Antibody Fv variants against a Fibrobacteraceae redox-active protein

The binder covers a mostly helical surface of the Fibrobacteraceae redox-active protein (C_GCAxxG_C_C). On one side, two tyrosines of the N-terminal helix and a loop leucine form a hydrophobic patch bordered by charged residues. On the other, a short loop and its flanking helices present polar and acidic side chains and a methionine.

Target sequence: MKEYAKDYHAKHLGNCAMSVAAAWLNAHQGDMSEVERFRSCGGGRAEGGLCGALYAALQYCPAQKDKITEEFRKRCNGTLCSELRPSKNHTCNDRVGVAAAILDELEESK

Starting Fv: VH: QVQLVQSGAEVKKPGASVKVSCKAFGYTFTRYAIHWVRQAPGQGLEWVGWIHPKDGKTNYAQKFQGRVTMTRDTSISTAYMELSRLRSDDTAVYYCARLDQSLPPTVIWGQGTMVTVSS VL: DIQMTQSPSSVSASVGDRVTIACRASESITHYLNWYQQRPGKAPQLLIYAASFLESGVPSRFSGSGSGTDFTLTINSLQPEDFATYYCQQLYRSPQTFGGGTKLEIK

Modelled complex:
Amino acid sequence: MKEYAKDYHAKHLGNCAMSVAAAWLNAHQGDMSEVERFRSCGGGRAEGGLCGALYAALQYCPAQKDKITEEFRKRCNGTLCSELRPSKNHTCNDRVGVAAAILDELEESK
Amino acid sequence: QVQLVQSGAEVKKPGASVKVSCKAFGYTFTRYAIHWVRQAPGQGLEWVGWIHPKDGKTNYAQKFQGRVTMTRDTSISTAYMELSRLRSDDTAVYYCARLDQSLPPTVIWGQGTMVTVSS
Amino acid sequence: DIQMTQSPSSVSASVGDRVTIACRASESITHYLNWYQQRPGKAPQLLIYAASFLESGVPSRFSGSGSGTDFTLTINSLQPEDFATYYCQQLYRSPQTFGGGTKLEIK
């Protein structure tokens, strides 16, 4: 999922949330039409001001939400768009990759 | 090398059934759906359905609902499509394909299986 | 189901010509469109994915454009090997339907 999500985002096919959603749907035989529900979740507009990439990951793996959030915070030094956007240590594309990599890792541990 | 290899050509009478096989090589069979697409002589491509090998979940085009059954055997990396109550307008080349939505997609088509339905 | 309407159904053109093939979806599919080339007796081959991205090894004379409902495949400076039938396919929602095809004949 990591490589897919980063490439989707790099090709400007959608925002950070859409990119993670597209990767998950592709890996799980979902219809790509479902990506559209994340169009309004970019730029800090996701619930609670969350990073859109993190938000999308939480929507697909809600039973693991605390684990995903903790791991994302550890790797990205924050969870909110307002905390993450000023950082020069990682790009939006990097955070897309982190969220998708966490999903990959959860599937490998099953 | 990634490939999909299909069973050989079949000639059937109306009312019979046909079962076409599609064996996968060179990739993890359970990771990707197998699509079935047919092409009548001189005609366009028509989507029949897909099967996901991991769980056996299927999705069929409405036109084939009730006549098509897709199955798989994960132990031999093989997908199957069975079409029952055959009629002459089912005469076509039947393709299996891996049509993933990767970026870039890895699109792999089988060589096709000619199914001829004639009296 | 999403219907894909392709036009023209056939076209005859000369080597060196520019050809444009249209594909229209019955509802928005955003960018989830592939273009295929099929030579006689062969399985289809991918040319363009996500409406506008060229598959590896495909000559640069091929290009795709469009989003939403209206899409085009353009072949600049036709070559003899471009004699084939071209199909669009939507991958937005199951069933992932195909257009009716466009047969390209070289004069």

Numbering runs sequentially along each chain, without an antibody numbering scheme. All structures and binding outcomes here are computational estimates, and none has been measured. Each variant is built on and compared with the incumbent, the best design so far.

Heavy-chain S102E with light-chain H31V+Y92H+S94L is predicted to bind far more weakly. In the starting Fv, light-chain H31 rests on target Y8 and L13, light-chain Y92 lies against target M32, S33 and E36, and light-chain S94 hydrogen-bonds to target D31. Heavy-chain S102 only grazes the surface. The variant cannot be placed reliably, and no single mutation can be blamed.

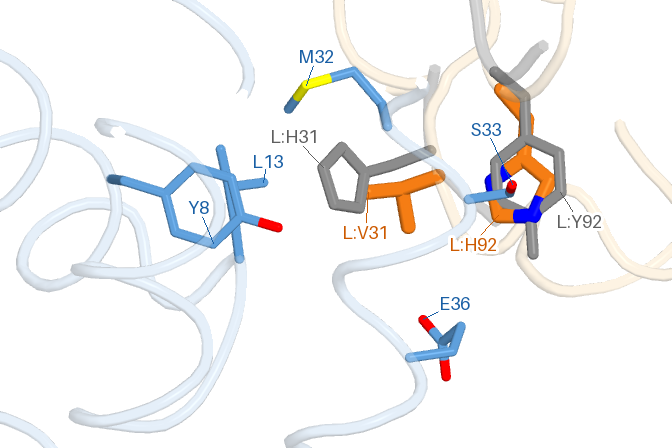
Light-chain Y92H+H31V, with old side chains in gray, new ones in orange, and target Y8, L13, M32, S33 and E36 in blue. In every panel, a dashed line is a polar contact in that particular model; a bond that most other predictions lack is treated as absent in the text.

With heavy-chain S102T and light-chain Y32W+F53D, predicted affinity decreases. The tryptophan still meets target M32 but loses the tyrosine's hydrogen bond to target Y8, and the aspartate gives up the phenylalanine's contact with target K11. Either loss could matter, while the threonine stays as peripheral as the serine.

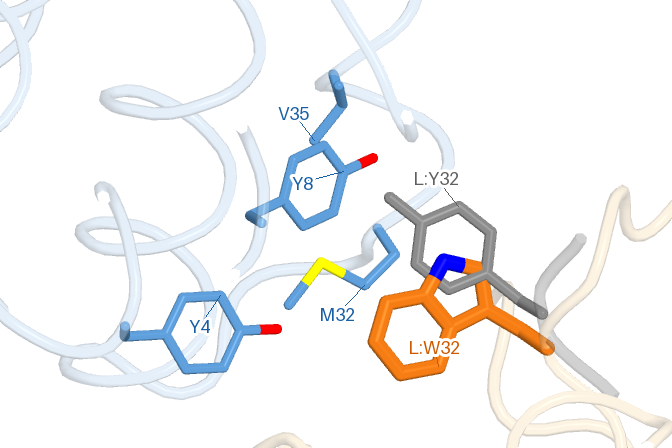
Light-chain Y32W beside target Y4, Y8, M32 and V35.

Light-chain Y92D alone is expected to hurt severely. This CDR-L3 tyrosine forms backbone hydrogen bonds with target M32 and S33 and also contacts target E36. The variant has no dependable pose, but a carboxylate would plausibly be repelled by this acidic stretch.

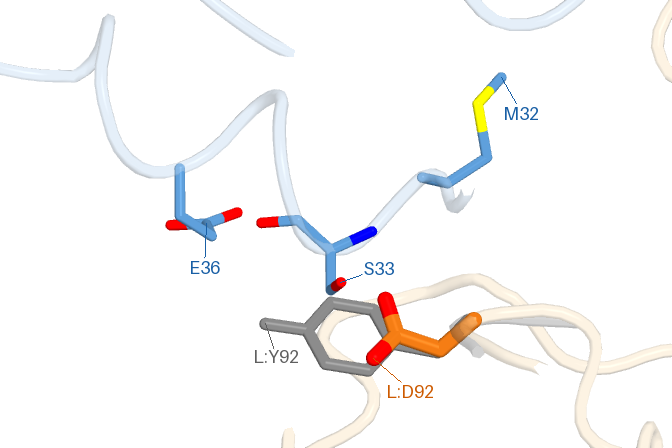
Light-chain Y92D, overlaid on the earlier pose, with target M32, S33 and E36.

Heavy-chain A33Q+Q101L+L103K with light-chain Y92D is predicted to bind much worse. The lysine replaces a leucine nestled among target Y4, Y8 and L13, and the new contacts are uncertain. Since the light-chain aspartate causes a large drop by itself, this says little about the heavy-chain mutations.

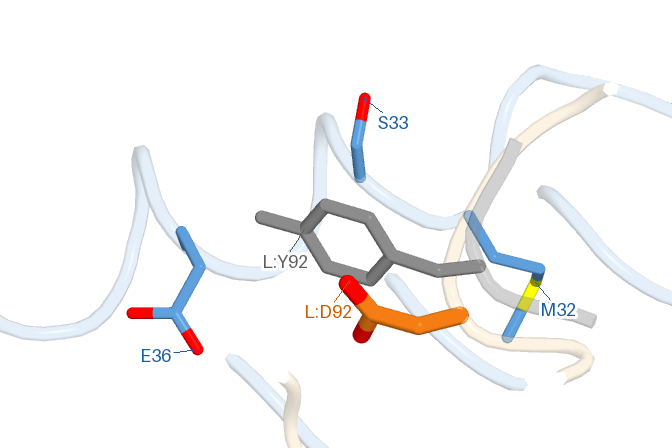
Light-chain Y92D near target M32, S33 and E36.

For heavy-chain L103Y with light-chain H31I+F53D+L91F, predicted affinity decreases sharply. The first three mutations alter residues covering target Y4, Y8, K11 and L13, and the last adds bulk near target M32. Reshaping so much at once may spoil the fit, though no trustworthy pose shows how.

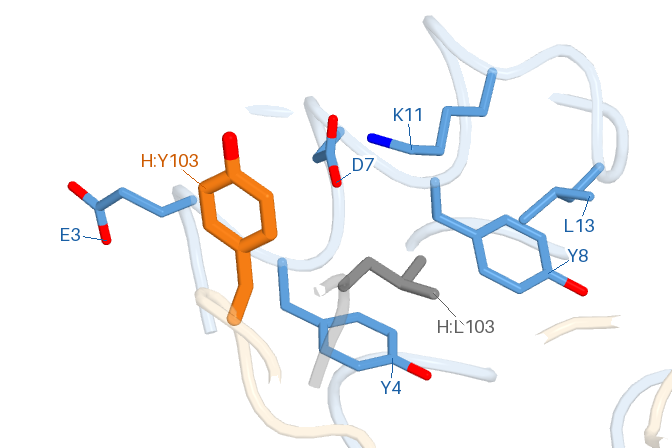
Heavy-chain L103Y, overlaid on the earlier pose, with target Y4, D7, Y8, K11 and L13.

Light-chain H31Y is predicted to bind more weakly. The tyrosine keeps contact with target L13 and gains a hydrogen bond to its backbone, but no longer lies against target Y8. The new bond apparently does not repay the lost aromatic packing.

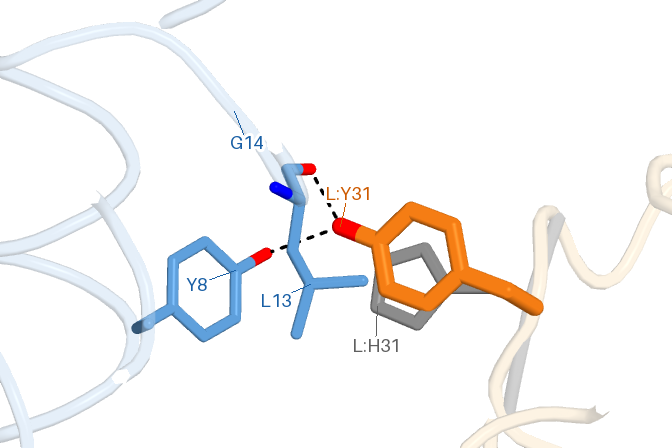
Light-chain H31Y with target Y8, L13 and G14.

Heavy-chain R31S+H52F+Q101F with light-chain S94N leaves predicted affinity about the same. The asparagine preserves the hydrogen bonds to target D31, whereas the phenylalanines forfeit those to target Q29 and N26, and packing around target D31 and M32 thins. The contacts do not explain why these losses cost so little. The starting Fv remains the incumbent.

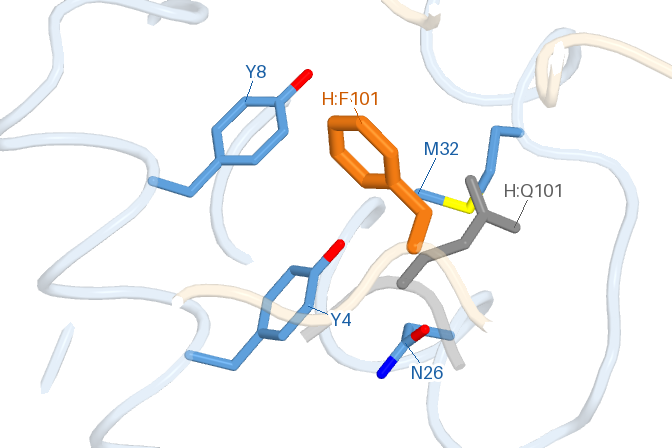
Heavy-chain Q101F among target Y4, Y8, N26 and M32.

On its own, heavy-chain Q101F is expected to make little difference and is not kept. The ring retains the glutamine's backbone hydrogen bond to target Y4 and its contact with target M32. The bond to target N26 disappears and seems dispensable in this setting.

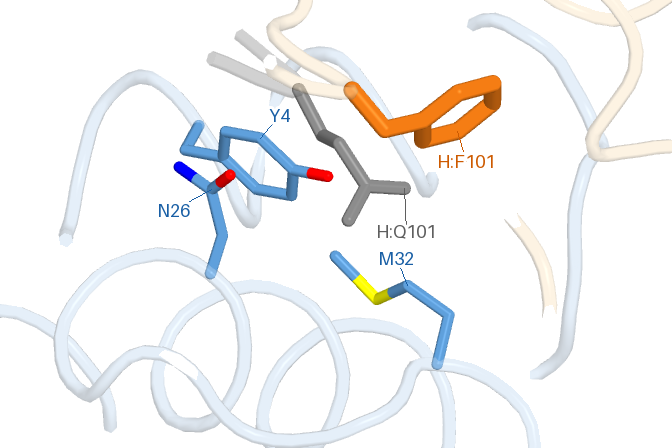
Heavy-chain Q101F with target Y4, N26 and M32.

Heavy-chain L103S with light-chain L91G+Y92V is predicted to bind more tightly and becomes the incumbent. The serine trades the leucine's hydrophobic contacts for a hydrogen bond to target D7, a natural partner for a hydroxyl. The valine keeps the backbone bond to target M32 while shedding the tyrosine's other contacts, and the glycine remains marginal. Elsewhere, heavy-chain R31 gains a salt bridge to target E108, heavy-chain H35 bonds to target Q29, and heavy-chain H52 switches from that glutamine to the backbone of target A27. This suggests that the Fv settles differently, with no one mutation earning the credit.

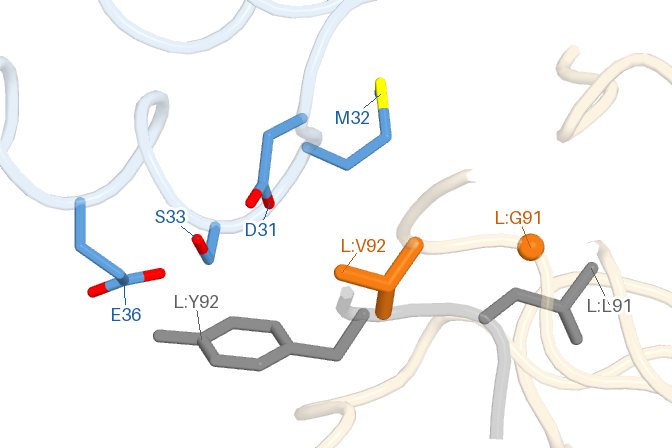
Light-chain Y92V+L91G beside target D31, M32, S33 and E36.

Light-chain H31F is predicted to bind about as well, so the incumbent stands. Phenylalanine loses the hydrogen bond that the histidine now makes to target Y8 but, unlike the earlier tyrosine, packs against both target Y8 and L13. Covering that pair may matter more than polarity.

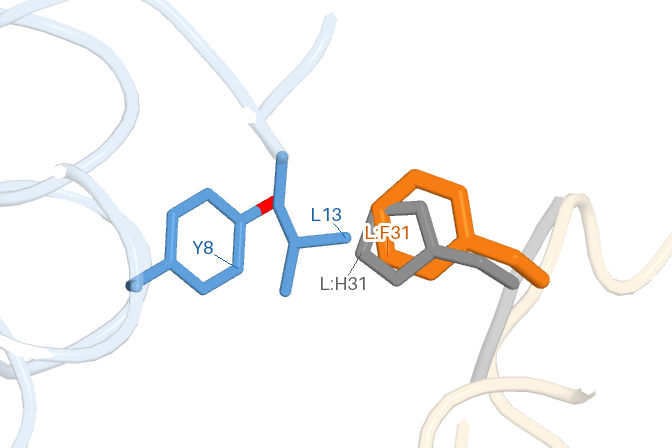
Light-chain H31F against target Y8 and L13.

Heavy-chain R31Q+Y32G+S102G+S103D is expected to hurt greatly. It removes the arginine paired with target E108 and puts a carboxylate where serine bonds to target D7, while the glycines may loosen their loops. Without a reliable pose, charge repulsion and flexibility remain conjectures.

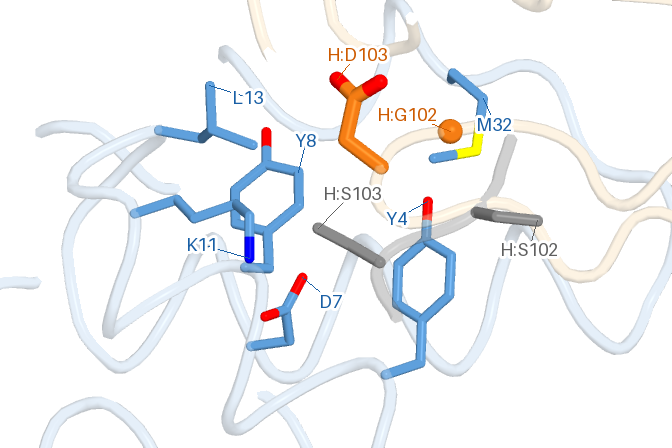
Heavy-chain S103D+S102G, overlaid on the earlier pose, with target Y4, D7, Y8, K11 and L13.

With heavy-chain D100W+S102I+P105D and light-chain H31F, predicted affinity increases, and all four mutations carry forward. Where serine only brushes target Y4, isoleucine reaches target Y4, D7, Y8 and L13, returning an aliphatic side chain to the hydrophobic patch. The tryptophan skims target N26, the new aspartate makes no lasting contact, and the phenylalanine behaves as before. Isoleucine is the likeliest contributor, although this variant does not isolate it.

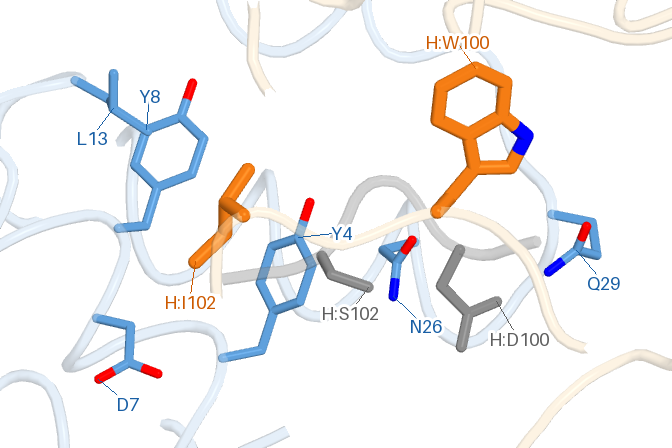
Heavy-chain S102I+D100W with target Y4, D7, Y8, L13, N26 and Q29.

Light-chain Y32V+V92Y+R93N is predicted to bind far worse. It removes a tyrosine that bonds to target Y8 and leans on target M32, along with an arginine salt-bridged to target D31. No convincing pose emerges. Since the starting Fv accommodates light-chain Y92, the other two mutations are the stronger suspects.

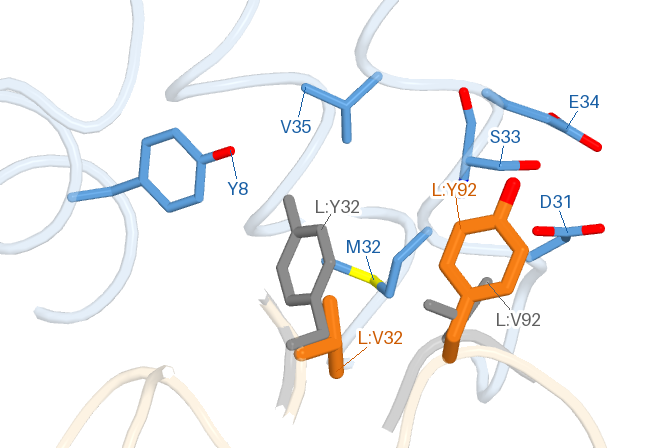
Light-chain V92Y+Y32V, overlaid on the earlier pose, with target Y8, D31, M32 and S33.

Heavy-chain T106S leaves predicted binding essentially unchanged and is not adopted. Neither residue makes a persistent contact with the target, consistent with a conservative swap outside the interface.

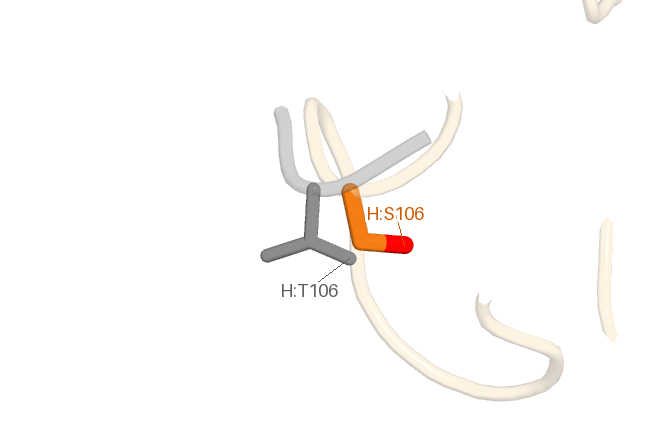
Heavy-chain T106S, with no target residue near enough to draw.

Heavy-chain I102D is predicted to bind much more weakly. The aspartate holds on to target Y4 but loses target D7, Y8 and L13. This single mutation supports a hydrophobic role for the position, as a carboxylate is costly to bury and may be repelled by target D7.

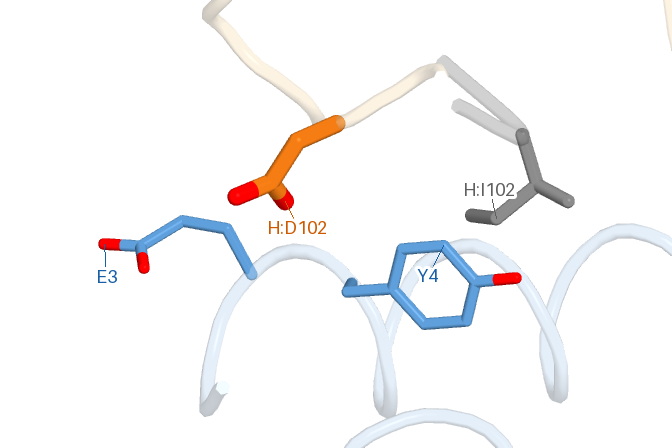
Heavy-chain I102D, with the earlier binder overlaid on the new pose, beside target E3 and Y4.

Heavy-chain S103L with light-chain F31H+Q96R is expected to hurt. The leucine sits against acidic target E3 and D7 without the serine's hydrogen bond. The histidine exchanges packing for a hydrogen bond at target Y8, and the arginine hardly reaches target Q29 and G30. A poorly matched leucine is a reasonable explanation, but the effects cannot be separated.

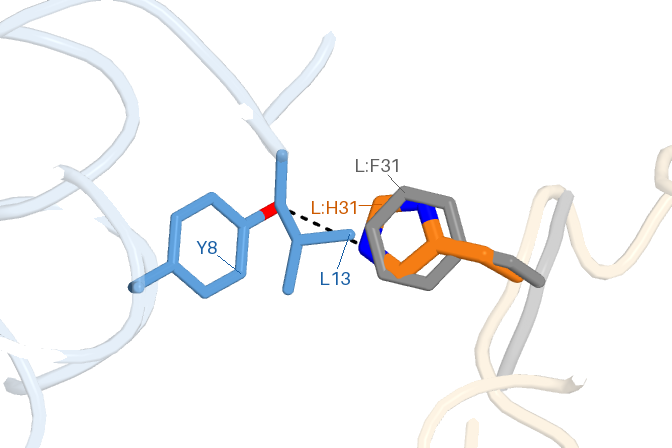
Light-chain F31H with target Y8 and L13.

Light-chain G91L, which restores the starting residue, is predicted to bind better and becomes the incumbent. Like the glycine, the leucine scarcely meets target M32. However, heavy-chain W100 now settles against target Y4 and N26, and heavy-chain Q101 gains a hydrogen bond to target Y4, while heavy-chain H35 and H52 lose their bonds to target Q29 and A27. The benefit is probably indirect, perhaps through support of CDR-H3.

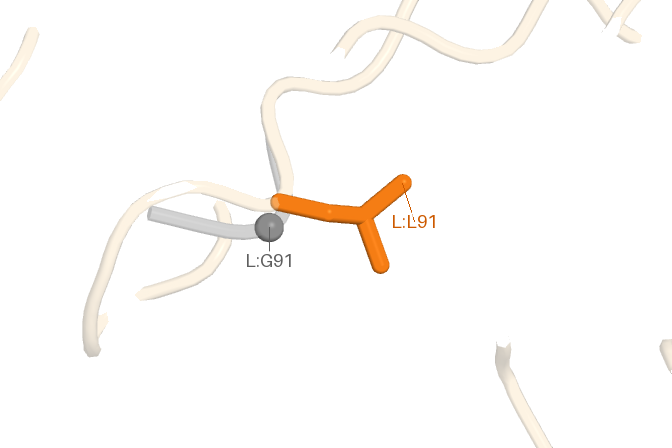
Light-chain G91L, with no target residue close enough to show.

This last variant is the best overall, with a confidently modelled interface, and is predicted to bind far more tightly than the starting Fv. It carries heavy-chain D100W+S102I+L103S+P105D and light-chain H31F+Y92V.

Final Fv: VH: QVQLVQSGAEVKKPGASVKVSCKAFGYTFTRYAIHWVRQAPGQGLEWVGWIHPKDGKTNYAQKFQGRVTMTRDTSISTAYMELSRLRSDDTAVYYCARLWQISPDTVIWGQGTMVTVSS VL: DIQMTQSPSSVSASVGDRVTIACRASESITFYLNWYQQRPGKAPQLLIYAASFLESGVPSRFSGSGSGTDFTLTINSLQPEDFATYYCQQLVRSPQTFGGGTKLEIK

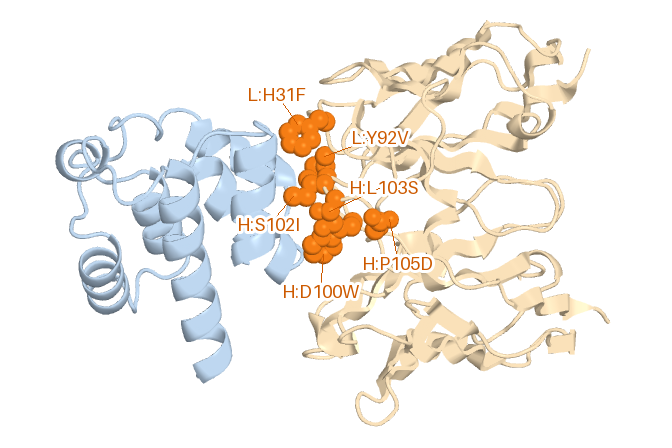
The whole final complex, with the target in pale blue, the binder in pale orange and side chains that differ from the start as orange spheres.

The predictions favor hydrophobic cover over target Y4, Y8 and L13, supplied by aliphatic heavy-chain I102 and the rings of heavy-chain W100 and light-chain F31 and Y32, the last also hydrogen-bonding to target Y8. Around that patch, the favored design has small, polar heavy-chain S103 at target D7, light-chain F53 against target K11, and heavy-chain Q101 bonded to target Y4 and N26. Across the rest of the site, aromatic heavy-chain W50 and H52 meet target Q29, positive light-chain R93 pairs with target D31, and light-chain V92 holds the backbone of target M32. Leucine is preferred to glycine at light-chain 91 despite its minimal direct contact.

The clearest things to avoid are aspartate at heavy-chain 102 or light-chain 92 and, less severely, tyrosine at light-chain 31. The predictions also disfavor charged residues at heavy-chain 103 and replacement of light-chain Y32, F53 or R93, although that evidence comes only from combined mutations.